Shaping a nanobody interface against RaiA

How does a binder cover a surface where exposed strand backbone, greasy side chains and charged groups lie close together? It must bury the nonpolar parts while giving each polar group a partner or leaving it in water. That is the problem posed by this site on the ribosome-associated translation inhibitor RaiA, from the Patescibacteria group. All structures here are computer models, and all effects on binding are predicted from them, not measured.

The target sequence is: MRNLKIQGINMEVTPAIDQHFREKLNVLDKYIDQSDESVECNARVSKETGRAGDMFKAEVSLHTAGKNFGAVAENADMYVAIDDVKEAVERKIISYKDKKRSIFKRGASKAKDLLRGFKKF

The starting nanobody is: QVQLVESGGGSVQAGGSLRLSCAASGQFSLIDYMGWFRQAPGKEREGVAALDLIFGPTYYADSVKGRFTVSLDNAKNTVYLQMNSLKPEDTALYYCAAALEIVGPGKRIVTYYYWGQGTQVTVSA

Structure prediction before any mutation:
Amino acid sequence: MRNLKIQGINMEVTPAIDQHFREKLNVLDKYIDQSDESVECNARVSKETGRAGDMFKAEVSLHTAGKNFGAVAENADMYVAIDDVKEAVERKIISYKDKKRSIFKRGASKAKDLLRGFKKF
Amino acid sequence: QVQLVESGGGSVQAGGSLRLSCAASGQFSLIDYMGWFRQAPGKEREGVAALDLIFGPTYYADSVKGRFTVSLDNAKNTVYLQMNSLKPEDTALYYCAAALEIVGPGKRIVTYYYWGQGTQVTVSA
């Protein structure tokens, strides 16, 4: 993954975290045009300390081919959060490449969710 | 973190037009959907328009279809709501909101997580 920045918020980005995040995000390289100089990936890890223990958040934002693909994952295990956020971004890229089929199947149901604020009453 | 600021509200006569703006700052690339909501005094907040930032489709409440148009300026990270043929029943406080996906143990949800403070639209008869 070119132009990858990994940042920590309220926690250190250890060499182990940095390596794990880079290895997972490198899997996404197969969806990226290697000649596209505008590719930018921002990854963030954060820790929230609570009464029930620590909660970790992983955030990824990938800019490629003029589009943004982002997600947030939360878990008590930082490495699981990194795995989950990478899978979420990958799913979005794949869904985008299959746009024609996905659009035909979901229009009316999506409209209801978006206008109700994703709350079901 | 994303911050949303609405502008462009005001007073107009029925049949008039207004264009609302929602300027986003911070990590805009995390956002999957932008929505416009409105709340009149004594009523529940309702969705009026939404935009899928990944795929591009727009969505409208039946009460505003054909009159309202949502659009995006990518260069400015700003979403617009063009409101034409305004009616007195369109009078409300208008909010923009940003939805993102959050993944956790046993859950994957999309929710409007960031909200603006709102801009007032008043349509007189």

Numbering runs sequentially along each chain, not by an antibody scheme. Each candidate is made from the best design so far, called the template, and compared with it. Swapped residues always belong to the binder, whose three binding loops are CDR1, CDR2 and CDR3.

The first candidate swaps Val103 to Leu in CDR3 and is expected to hurt binding. Both residues pair their backbone with target Val72 and Glu74 and touch Ala73, but leucine meets target Ala88 in place of Asp84. Binder Glu101 also loses its salt bridge to target Lys92. Valine, shorter and naturally suited to strands, may fit better between the target's strand and helix.

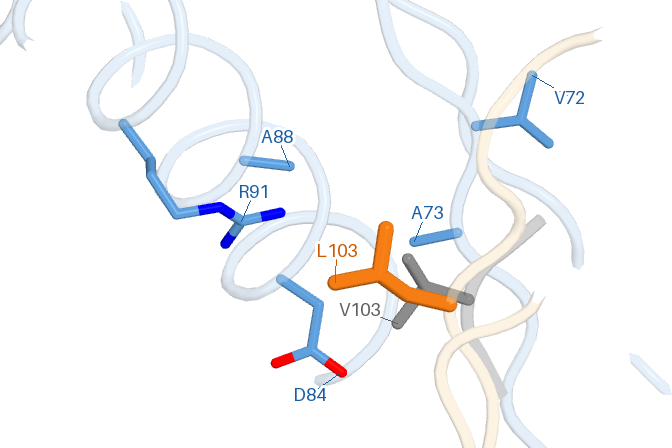
Val103 to Leu, with the old side chain gray, the new one orange, and target residues including Val72, Ala73, Asp84 and Ala88 blue. Throughout, dashed lines are the polar contacts of just the one model drawn; only those that persist from model to model count as bonds in the text.

Ile54 to Glu, in CDR2, is also expected to hurt. Isoleucine rests against target Tyr96, whereas glutamate only grazes Ser95 and Tyr96. A carboxylate is probably a poor substitute for hydrocarbon beside this aromatic ring.

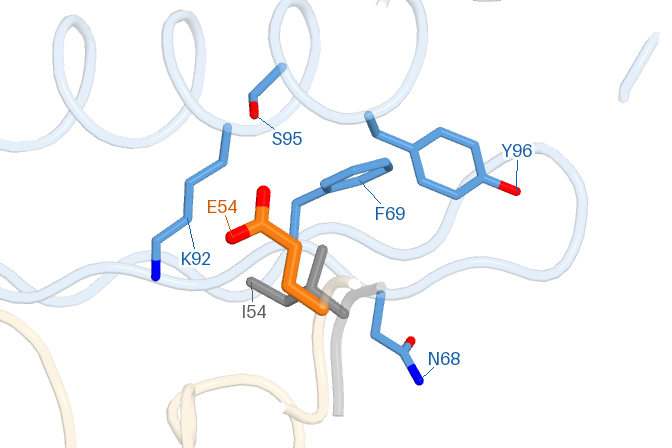
Ile54 to Glu, near target Phe69, Ser95 and Tyr96.

Changing Ala99 to Met in CDR3 is expected to hurt. Alanine scarcely reaches target Phe118, while methionine extends to Leu114 and Gly117. However, the binder's framework loses the contact of Phe37 with target Gly117 and the backbone hydrogen bond of Gly47 to target Leu115. The extra bulk may push this target segment away.

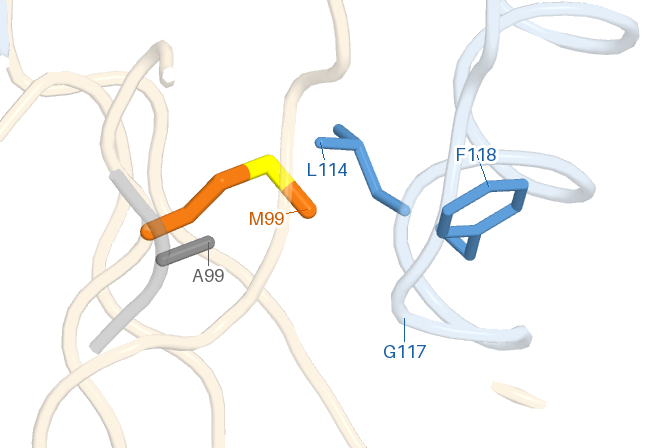
Ala99 to Met, beside target Leu114, Gly117 and Phe118.

The next candidate combines Asp32 to Tyr in CDR1 with Phe55 to Tyr in CDR2, and is expected to hurt badly. Tyr32 still touches target Lys92 and hydrogen bonds to the backbone of Gly70, but cannot keep aspartate's salt bridge to that lysine. Of phenylalanine's target partners Ser95, Tyr96 and Lys99, Tyr55 retains only Tyr96. Either loss could matter.

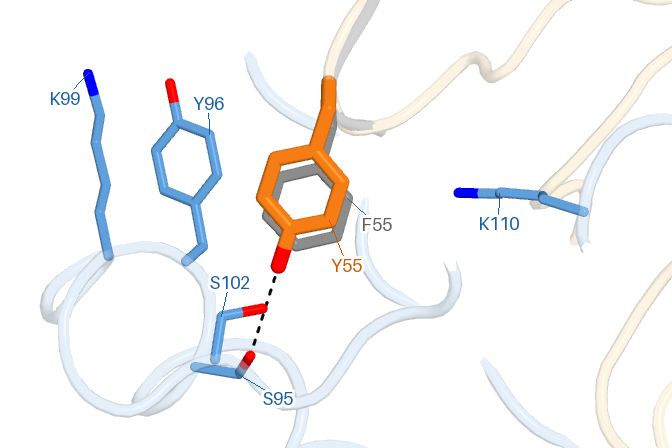
Phe55 to Tyr, with target Ser95, Tyr96 and Lys99.

Leu30 to Lys, in CDR1, is expected to hurt a great deal. Leucine lightly brushes the target strands around Glu59, Gly70 and Val72. Lysine forms a salt bridge with target Glu59 but brings its positive charge near Arg44, and binder Asp52 and Glu101 lose their bridges to target Lys110 and Arg91, respectively. A new ion pair has to be judged together with its neighbors.

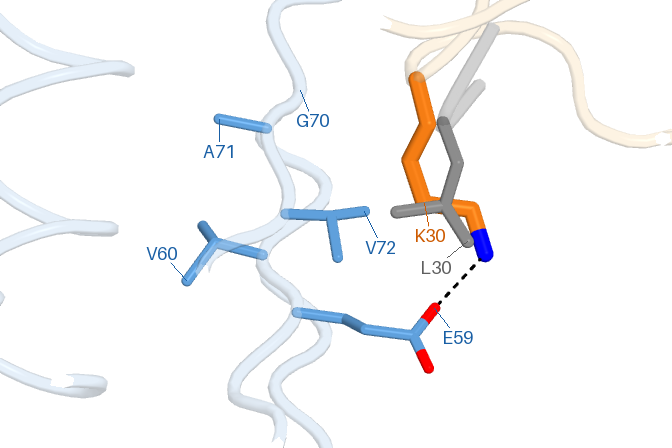
Leu30 to Lys, near target Glu59, Gly70 and Val72.

With Tyr33 to Gln in CDR1, little change is expected, so the template stays. The ring touches target Lys110, Leu114 and Phe118, and glutamine keeps only Leu114. Gains elsewhere, including a salt bridge from binder Lys107 to target Glu74, may compensate.

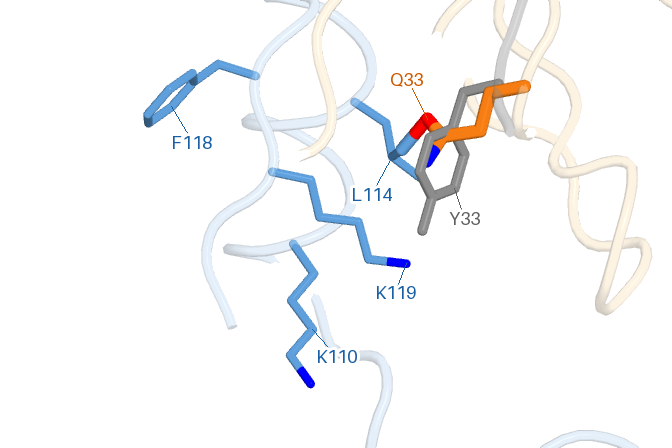
Tyr33 to Gln, among target Lys110, Leu114 and Phe118.

Ser29 to Asp, also in CDR1, is expected to help, and this candidate becomes the template. Serine hydrogen bonds to target Ser61 and touches Asn68. Aspartate keeps the bond and settles against Ser61 itself. A carboxylate is a strong acceptor for a hydroxyl, which may explain the gain despite the loss of binder Glu101's bridge to target Lys92.

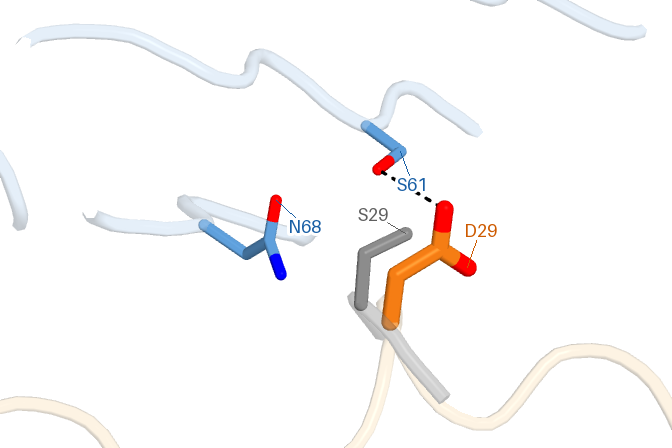
Ser29 to Asp, beside target Ser61 and Asn68.

Together, Leu30 to Phe in CDR1 and Gly104 to His in CDR3 are expected to hurt severely. Position 30 moves from target Glu59 to Gly70 and Val72, and histidine hydrogen bonds to target Glu74, which glycine hardly reaches. But the nanobody shifts on the target, and binder Asp29 and Tyr33 lose their packing against target Ser61 and Phe118. The local gains apparently do not repay that rearrangement.

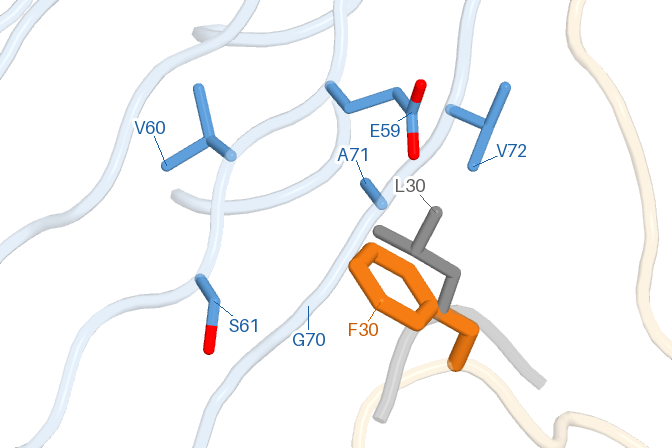
Leu30 to Phe, with target Glu59, Gly70 and Val72.

A candidate carrying Ile54 to Leu in CDR2 and Ile102 to Val in CDR3 is expected to help, and both swaps enter the template. In the outgoing template, Ile54 makes a backbone hydrogen bond to target Lys67, whereas Leu54 lies against Phe69 and Tyr96. Position 102 touches target Val72 and Glu74 either way. A better fit to the aromatic pair is plausible, but neither swap is tested alone.

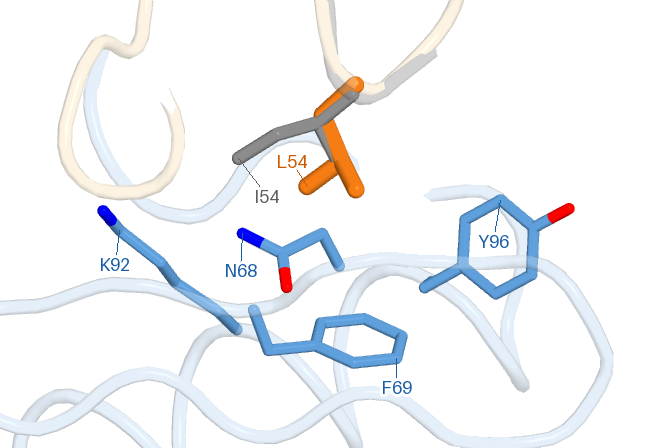
Ile54 to Leu, near target Phe69, Lys92 and Tyr96.

Pairing Phe55 to Ile in CDR2 with Tyr112 to Trp in CDR3 is expected to make little difference, and the pair is not kept. Position 55 retains target Ser95 and trades Tyr96 for Lys99, Lys100 and Arg101. Tryptophan preserves tyrosine's hydrogen bond to the backbone of target Leu114 and its contact with Gly117, but leans on Leu114 instead of Phe118. A flat result can mean two neutral swaps or two opposing ones.

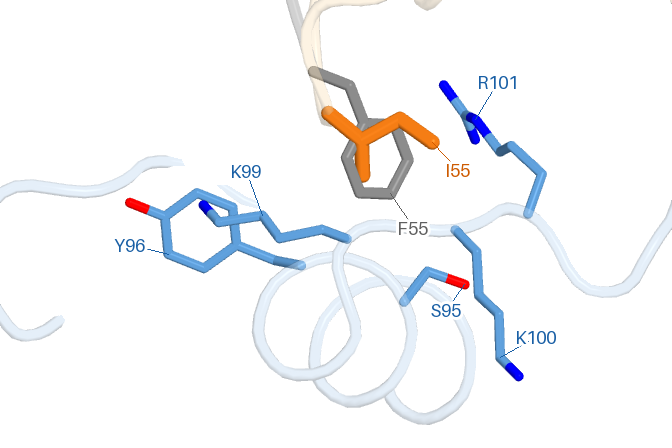
Phe55 to Ile, with target Ser95, Tyr96, Lys99, Lys100 and Arg101.

Returning Asp29 to Ser while swapping Leu30 to Phe is expected to hurt greatly. Ser29 touches target Asn68 but here lacks the hydrogen bond to Ser61, and position 30 leaves target Glu59 for Gly70. Binder Gln27 also loses its hydrogen bond to target Glu59, suggesting a looser grip by CDR1.

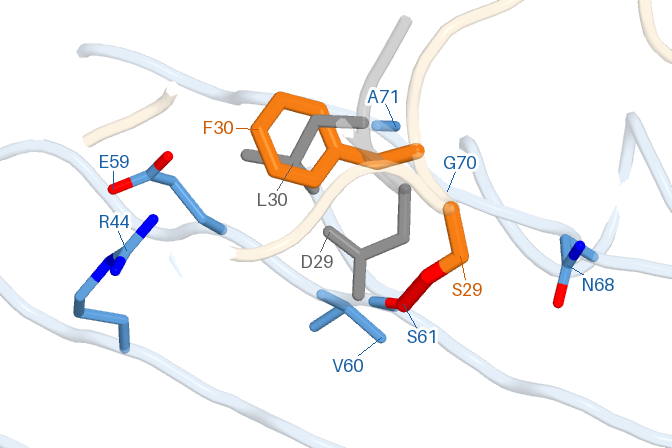
Leu30 to Phe and Asp29 to Ser, near target Glu59, Ser61, Asn68 and Gly70.

On its own, Leu30 to Phe is still expected to hurt badly. Leucine touches target Glu59, and the ring adds Val60, Ser61 and Gly70, yet binder Gln27 again loses its bond to Glu59. The ring is probably too bulky for this strand surface. Touching more residues need not mean fitting better.

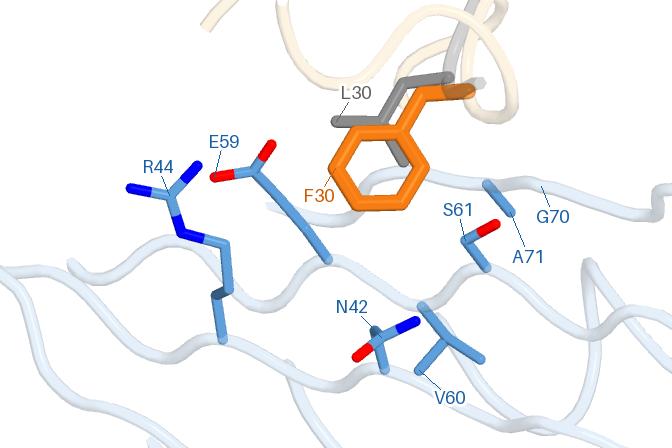
Leu30 to Phe, beside target Glu59, Val60, Ser61 and Gly70.

Phe55 to Ile alone is expected to help, and it joins the template. The side chain leaves target Ser95 and Tyr96 for loop residues Lys99 and Lys100, whose long hydrocarbon stems can accommodate a nonpolar neighbor. Binder Asp32 also gains a salt bridge and a backbone hydrogen bond with target Arg101. Because the earlier pairing starts from the same template, Trp112 probably cancels this benefit there.

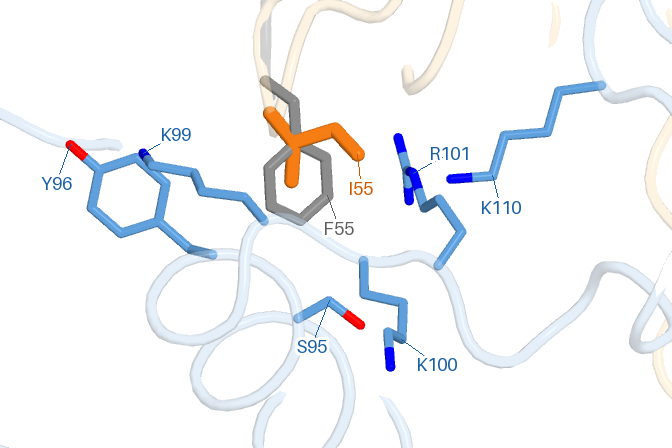
Phe55 to Ile, among target Tyr96, Lys99, Lys100 and Arg101.

No real change is expected from Thr111 to Phe in CDR3, and threonine stays. Both side chains merely skim target Gly117 and Phe118, so the ring seems to find little to cover.

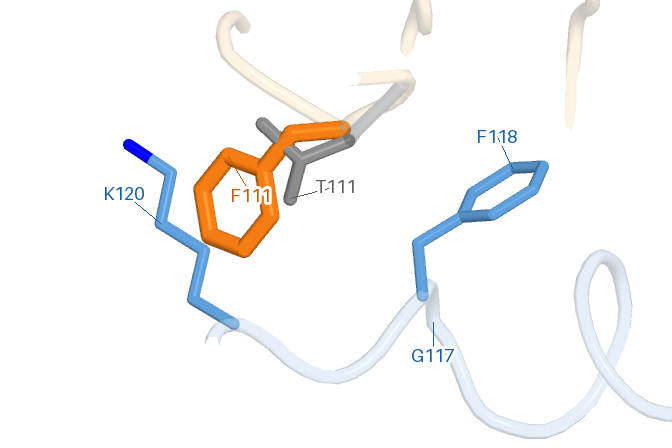
Thr111 to Phe, near target Gly117, Phe118 and Lys120.

Val110 to Thr, in CDR3, is expected to be about neutral and is not kept. The two residues have similar shapes and both touch target Phe118, which suggests that this contact tolerates a hydroxyl.

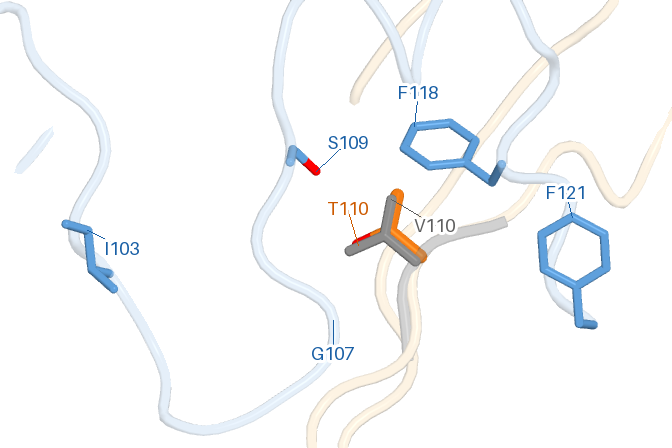
Val110 to Thr, with target Ile103, Phe118 and Phe121.

The best design carries Ser29 to Asp, Ile54 to Leu, Phe55 to Ile and Ile102 to Val. It is predicted to bind far better than the starting nanobody, and its interface is modelled with confidence.

Its sequence is: QVQLVESGGGSVQAGGSLRLSCAASGQFDLIDYMGWFRQAPGKEREGVAALDLLIGPTYYADSVKGRFTVSLDNAKNTVYLQMNSLKPEDTALYYCAAALEVVGPGKRIVTYYYWGQGTQVTVSA

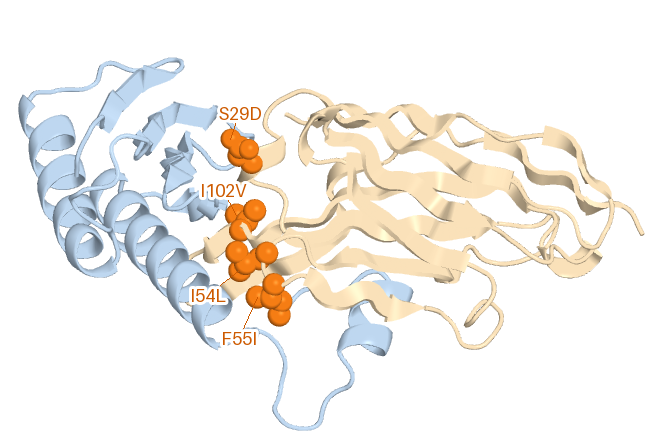
The whole final complex, with the target pale blue, the binder pale orange and the side chains that differ from the start as orange spheres.

For this target, the predictions favor acidic binder residues at polar sites: Asp29 at target Ser61, Asp32 at Lys92 and Arg101, Asp52 at Arg101, and Glu101 at Arg91. They favor medium aliphatic side chains for packing: binder Leu30 on the strands, Leu54 against target Phe69 and Tyr96, Ile55 along Lys99 and Lys100, and Val102 and Val103 where CDR3 pairs with the strand at target Val72 and Glu74. Binder Tyr33, Tyr59 and Tyr112, with framework Phe37 and Gly47, hold the target segment around Leu114 and Phe118, although several of these roles rest on modelled contacts alone.

The predictions tolerate the swaps tried at binder positions 33, 110 and 111. They argue most strongly against a ring or a positive charge at 30, and also against glutamate at 54, the paired tyrosines at 32 and 55, and added bulk at 99, 103 and probably 112.